Q: A lone arginine stands out among the acidic and hydrophobic residues of this site on a DUF2185 domain-containing protein from Comamonadaceae.

The target is: MTWNFLQPRNLAVITTNRVVAGENEVLHVSHDEDDGGWQFLDGAAFAEADALVVGLGRMIDSDPTLAELADLPEGFVAKRRSKSDAWVRERRV

The starting binder, a nanobody, is: QVQLQESGGGLVQAGGSLRLSCAASGSTLPIILMGWYRQAPGKEREFVATISSRGTAIYADSVKGRFTISRDNAKNTVYLQMNSLKPEDTAVYYCAVKVFDPSSPDGFKKYWGQGTQVTVSS

Predicted structure:
Amino acid sequence: MTWNFLQPRNLAVITTNRVVAGENEVLHVSHDEDDGGWQFLDGAAFAEADALVVGLGRMIDSDPTLAELADLPEGFVAKRRSKSDAWVRERRV
Amino acid sequence: QVQLQESGGGLVQAGGSLRLSCAASGSTLPIILMGWYRQAPGKEREFVATISSRGTAIYADSVKGRFTISRDNAKNTVYLQMNSLKPEDTAVYYCAVKVFDPSSPDGFKKYWGQGTQVTVSS
């Protein structure tokens, strides 16, 4: 397996319990400026209790379509309407 | 709004130990993730360790088995116990937190500490 992210597989990233459970797809990804952090979200509102911290590698292993975002620049977000749709990238203001 | 106060850095001989602390104040919303990052001269800032409010800890490979992260949710304080220190661990160590923020597009807002110097002499 080719690992293309600059961050290691064990980087702590934020997701939600519904994403980890496979109930919702990852549709909103952000790459934080200044620290290289990542969030993998389904785009729906969530409560604090729904937030989970997992390793970056776990997210990519569970959804290989996320691997194409390895070159998403810091300070950007990527959004898609479904797992089969292309990502649209935009700078976070 | 949220202020981070780091402490515990200093000079230590190789093989020694240090314990860093970072207290977060001024937040009325839950702090979901607390962590430590470090930056050595001429290098990019790198991830060291993070811990969730539920106690899930994740470590960089370079510190696994030597560093332990913990947090006291009542005090909104995160700690980094650094054992078996090596000269390669020399860096400014930064505390960072992600606070739940329902008004943010990502649901979180991030805050950084000022950094504390750790120097490991050989």

How do they meet?

A: Every structure and binding verdict here is computed from a modeled interface, and none is measured. Numbering runs sequentially along each chain, with no antibody scheme. The binder's CDR1 loop lies against target E48 and V53, CDR2 against target A12 and V53, and CDR3 reaches target D32, D34, D35 and that arginine, R92.

Q: Is this binder improved by R54N and T56I in CDR2 with K98V and D106A in CDR3?

A: It appears not; predicted binding worsens. Binder R54 hydrogen-bonds to the target's A51 backbone, K98 and D106 form salt bridges with target D32 and R92 respectively, and T56 has no lasting partner. Removing those charges may be costly, but the candidate cannot be placed reliably, so the cause stays open.

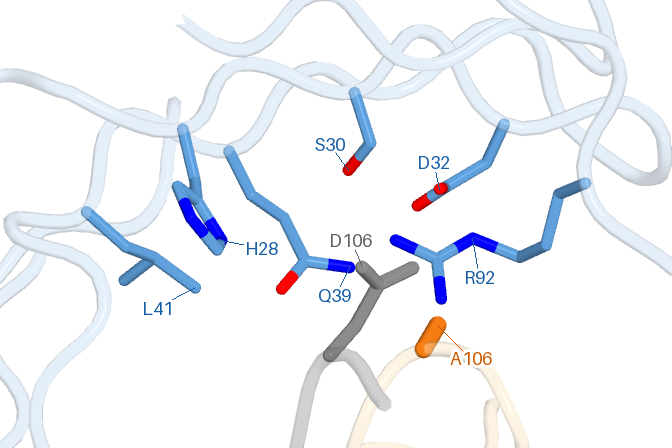
D106A near target H28, S30 and R92, with the old side chain gray, the new one orange and target residues blue. These views use one predicted model apiece and draw its polar contacts as dashes; the text goes by what most predictions agree on, which may be fewer bonds.

Q: Give me a call on R54H alone: keep, cut, or indifferent?

A: Indifferent; predicted binding is about flat. The shorter histidine gives up the hydrogen bond to target A51 and finds no stable replacement, suggesting that bond contributes little here. The starting design remains the incumbent.

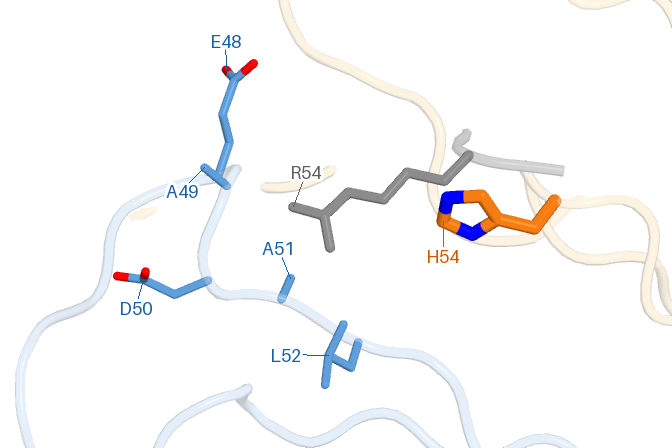
R54H beside target E48, A49 and A51.

Q: What consequence do T50L in CDR2 and K98Y have for binding?

A: Predicted binding becomes stronger, and this candidate is the new incumbent. Threonine only grazes target A12, whereas leucine rests on target V53. Tyrosine trades the salt bridge with target D32 for contact with I14. Covering more hydrophobic strand surface may help, though neither change is tested alone.

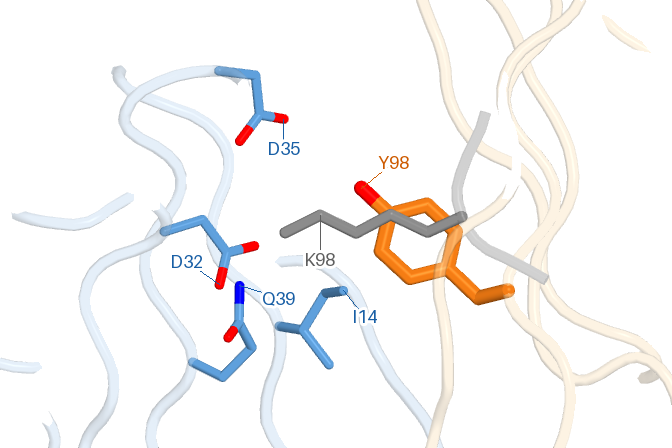
K98Y among target I14, D32, D35 and Q39.

Q: Should D106E be considered a gain-of-binding variant?

A: No, it is predicted to lose binding. Glutamate keeps the salt bridge to target R92 and still sits near the like-charged D32, but the hydrogen bonds to target H28 and S30 disappear. Its extra carbon seems to spoil the fit in this version of the loop.

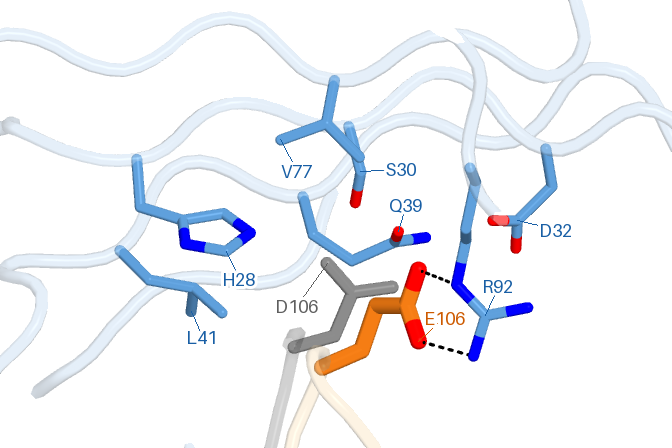
D106E near target H28, S30, D32 and R92.

Q: Is the binder improved by D106G?

A: It appears not; computed binding worsens, with no dependable bound arrangement. Glycine has no side chain to offer target H28, S30 or R92, and it may also loosen CDR3.

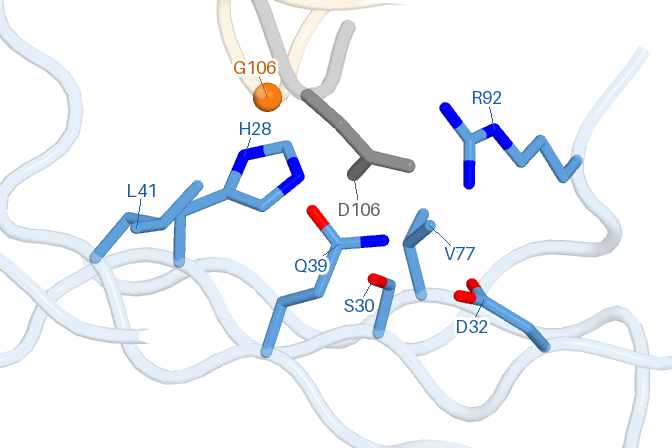
D106G with target H28, S30 and R92.

Q: Keep, cut, or indifferent on I58F in CDR2?

A: Keep; predicted binding improves, and F58 joins the incumbent. Isoleucine touches target V53 and V54, while phenylalanine also covers A12 and G55. Those small residues leave a shallow surface that plausibly suits a broad, flat ring.

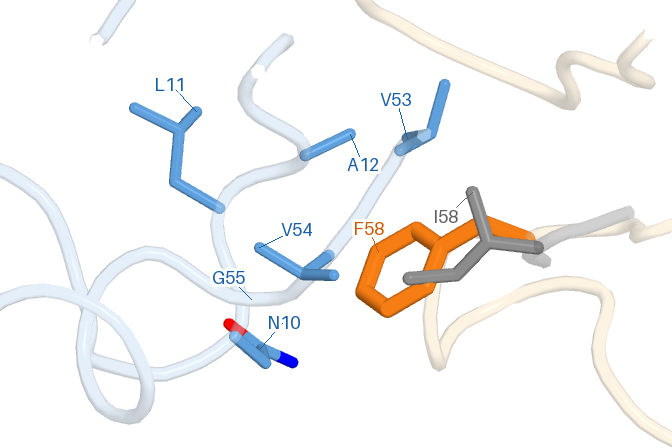
I58F against target A12, V53, V54 and G55.

Q: What do I32R in CDR1 and F100Y in CDR3 do to binding?

A: Predicted binding becomes weaker. Binder I32 nestles against target F46, E48 and A51; arginine exchanges that for a hydrogen bond to the target's A47 backbone. Tyrosine keeps target F46 and adds A47, and binder R54 gains a salt bridge to target D50. The lost packing may outweigh these gains, though either change could be responsible.

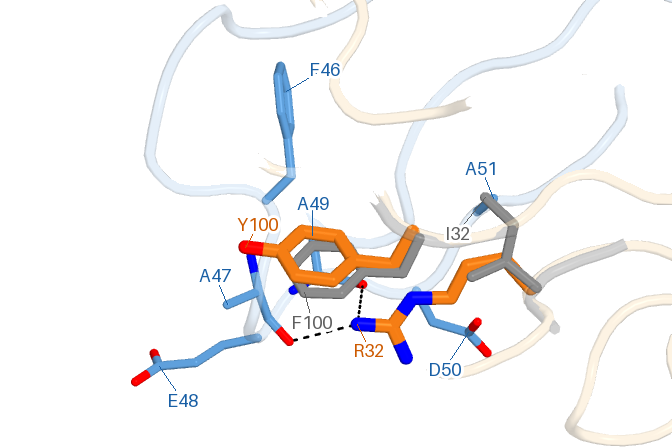
I32R and F100Y around target F46, A47, E48 and A51.

Q: Does Y98I count as a gain-of-binding variant?

A: No, it is about neutral in the prediction, so the incumbent keeps Y98. Isoleucine only brushes target I14, where tyrosine sits firmly, and other contacts rearrange. The ring appears dispensable here.

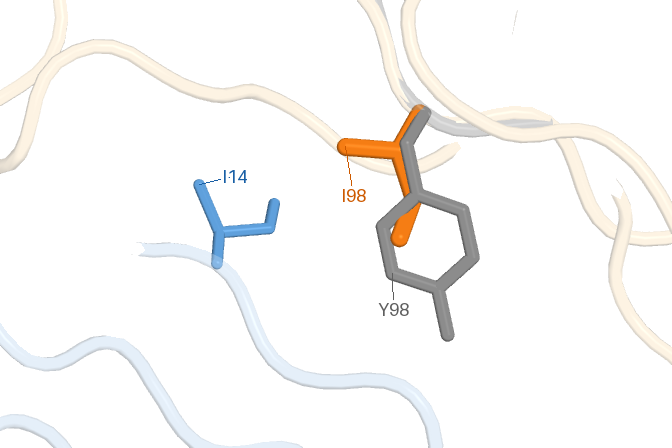
Y98I beside target I14, with the old binder laid onto the new pose.

Q: Is the binder improved by L33F in CDR1, F58M, and F108N and K110Y in CDR3?

A: It appears not; predicted binding worsens greatly, and no trustworthy pose emerges. In the incumbent, L33 touches target I14, A51 and V53, F108 meets target Q39 and F46, and K110 pairs with target D32, D34 and D35. With the F58 ring also gone, several supports are probably disturbed at once.

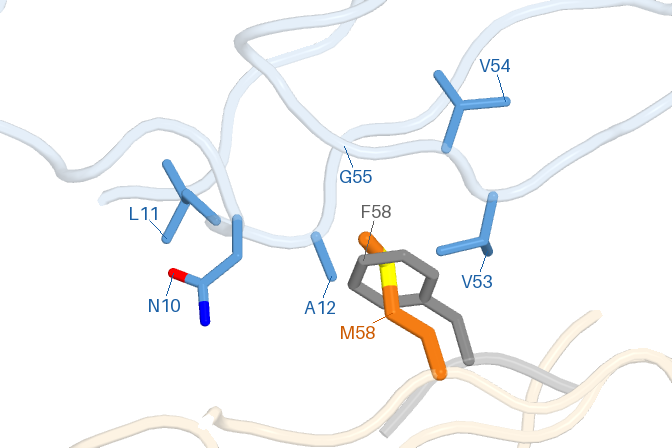
F58M near target A12, V53, V54 and G55.

Q: What is the call on P30N and I32F in CDR1 with L50W and Y98L?

A: Cut; computed binding is far worse. Binder N30 still meets target E48, and F32 shifts toward target L52 and V53. Tryptophan loses leucine's hold on target V53, and L98 scarcely reaches target I14. Tryptophan may be too bulky, but its effect cannot be separated from the rest.

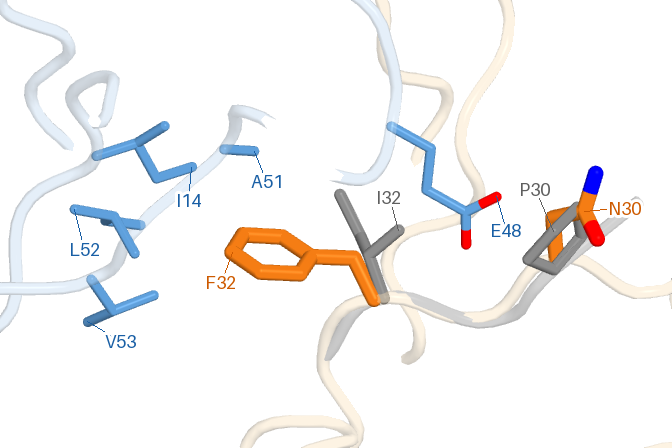
I32F and P30N near target E48, A51, L52 and V53, with the old binder laid onto the new pose.

Q: What consequence does F58Q have?

A: Predicted binding becomes much weaker. Glutamine retains target V53 and V54 but leaves A12 and G55 uncovered. A flexible polar amide seems a poor substitute for a ring on this nonpolar patch.

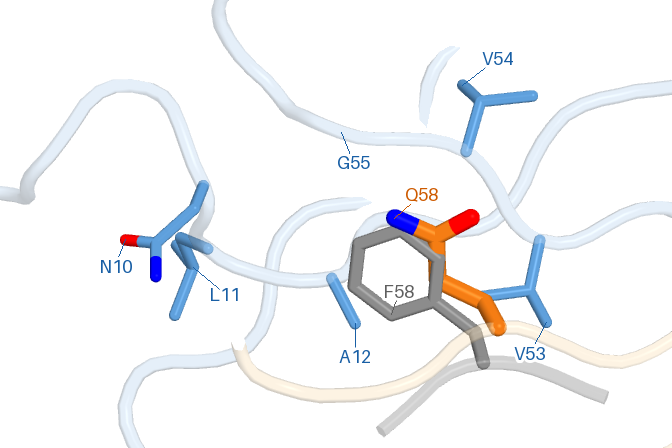
F58Q over target A12, V53, V54 and G55.

Q: Should L50N, R54L, F58V and Y98F together be considered a gain?

A: No, the predicted loss is large, and the new contacts are too uncertain to read. Binder L50 and F58 both lean on target V53, so making one polar and the other smaller could undermine that patch. The contacts of R54 with target A49 and Y98 with target I14 are also at stake.

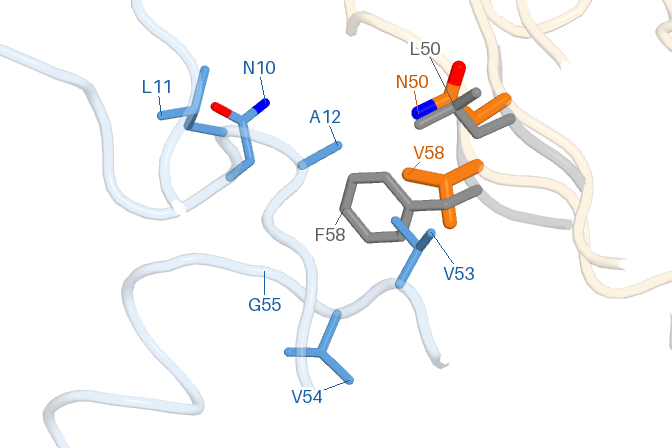
F58V and L50N near target A12, V53 and V54.

Q: Is the binder improved by F58L with P105R in CDR3?

A: It appears not; modeled binding worsens. Leucine keeps target A12, V53 and V54 but misses G55. Arginine, like proline, only skims target H28, now K79 too, while binder D106 loses its hydrogen bond to H28. Either the smaller footprint or the altered loop could matter.

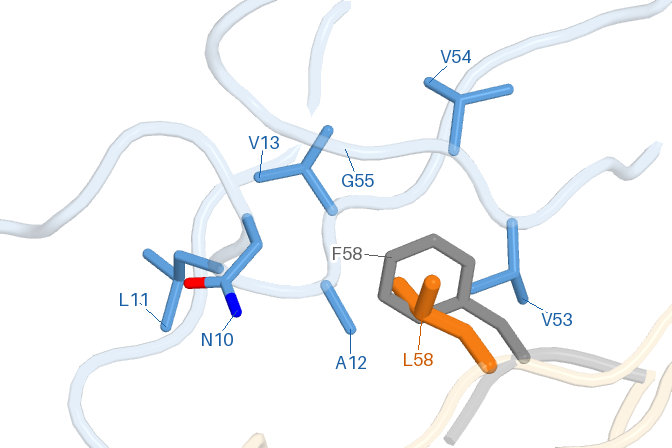
F58L against target A12, V53, V54 and G55.

Q: Give me a call on Y98K.

A: Keep; predicted binding improves. The restored lysine still lies along target I14 and adds salt bridges to target D32 and D35, as the whole pose shifts. A hydrocarbon stem with a charged tip seems suited to this border between hydrophobic and acidic surface. The incumbent now differs from the start only by T50L and I58F.

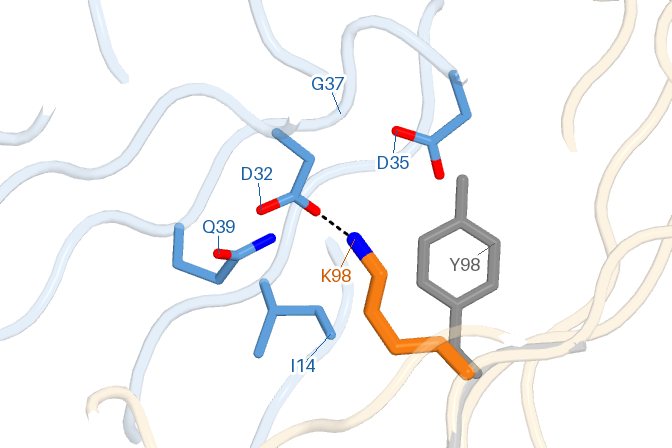
Y98K among target I14, D32 and D35, with the old binder laid onto the new pose.

Q: What follows from L50T with D106N, G107P and K110R in CDR3?

A: Binding is predicted to weaken. Threonine loosens the contact with target A12. Asparagine hydrogen-bonds to target Q39 but forfeits the salt bridge to R92. Proline makes only glancing contact where glycine has no steady partner, and arginine preserves the pairing with target D35. The losses at binder positions 50 and 106 are plausible causes.

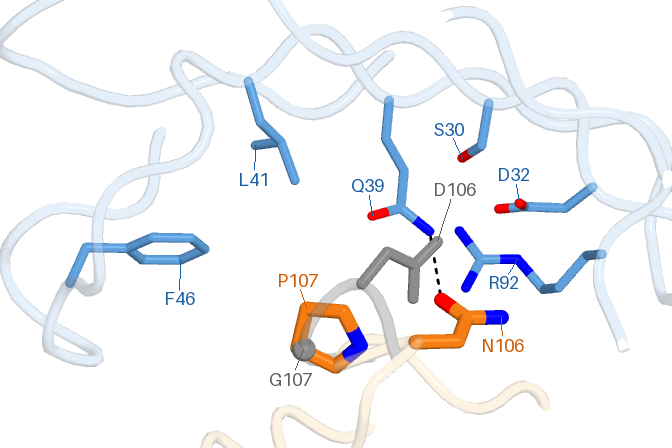
D106N and G107P near target Q39, F46 and R92.

Q: Is F58E a gain-of-binding variant?

A: No, it loses a great deal of predicted binding. Glutamate still touches target A12, V53 and V54 and even hydrogen-bonds to the G55 backbone, so the contacts alone hardly explain it. The likely cost is stripping water from a charge on a nonpolar surface.

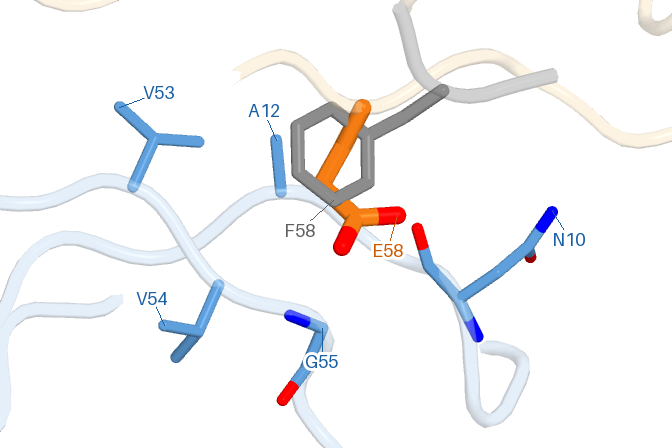
F58E beside target A12, V53, V54 and G55.

Q: Is the binder improved by R54E, K98S, F100K and D106R?

A: It appears not; predicted binding falls sharply. Binder position 54 loses its hydrogen bonds to the target's A49 and A51 backbone, 98 loses its salt bridges, and 100 loses target A47. Binder R106 leaves target R92 for G43 and A44, consistent with repulsion. Together the changes seem to undo the charge matching.

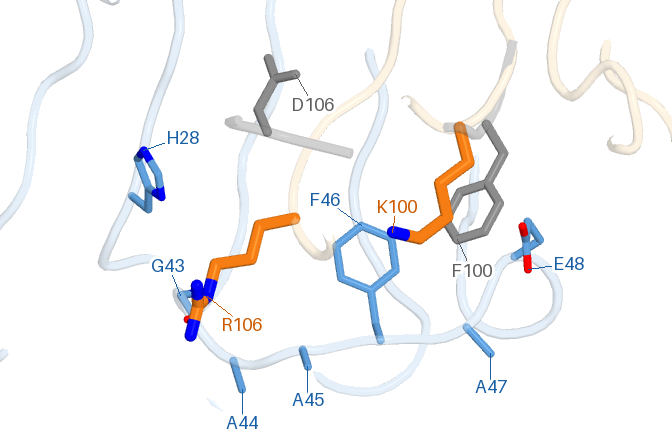
D106R and F100K near target G43, A44, F46 and E48.

Q: Keep, cut, or indifferent on I32F with P102S, D106E and G107Y in CDR3?

A: Keep; predicted binding improves, and all four enter the incumbent. Binder I32 touches only target E48, whereas phenylalanine adds I14, A51 and L52. Tyrosine covers target L41 and F46, which glycine does not reach. Binder E106 keeps the salt bridge to target R92, and its backbone hydrogen-bonds to target Q39. Position 102 has no lasting contact either way. The added rings are a plausible explanation, but neither is isolated, and both I32F and D106E also occur in losing candidates.

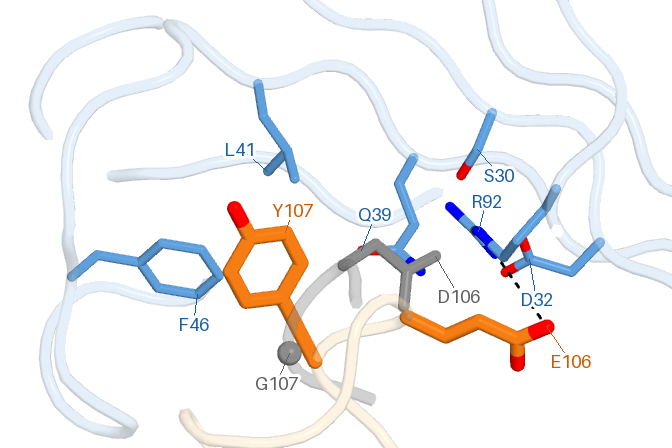
D106E and G107Y among target Q39, L41, F46 and R92.

Q: Which design is best overall?

A: This incumbent, carrying I32F, T50L, I58F, P102S, D106E and G107Y. It is predicted to bind far better than the start, and its interface is modeled with confidence.

Its sequence is: QVQLQESGGGLVQAGGSLRLSCAASGSTLPIFLMGWYRQAPGKEREFVALISSRGTAFYADSVKGRFTISRDNAKNTVYLQMNSLKPEDTAVYYCAVKVFDSSSPEYFKKYWGQGTQVTVSS

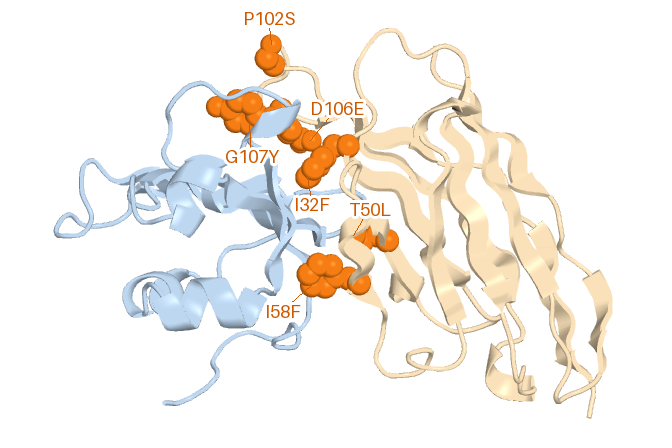
The whole final complex, with the target pale blue, the binder pale orange and side chains that differ from the start as orange spheres.

Q: What does this target want from a binder?

A: The predictions favor hydrophobic cover on its strands and matched charges alongside. The clearest preferences, each supported by a single change, are phenylalanine at binder position 58, over target A12 and V53 through G55, and lysine at 98, facing the acidic cluster around target D35.

With less direct support, they favor leucine at binder position 50, aromatic side chains at 32, 100, 107 and 108 around target I14, L41, F46 and E48, and a positive charge at 110. Binder position 106 wants an acid opposite target R92: aspartate fares better when compared alone, and glutamate succeeds only in company.

They argue against polar or charged replacements at 58, against removing or reversing the charge at 106, and against replacing several established contacts at once. A new hydrogen bond is no assurance of better predicted binding when it comes at the expense of hydrophobic packing.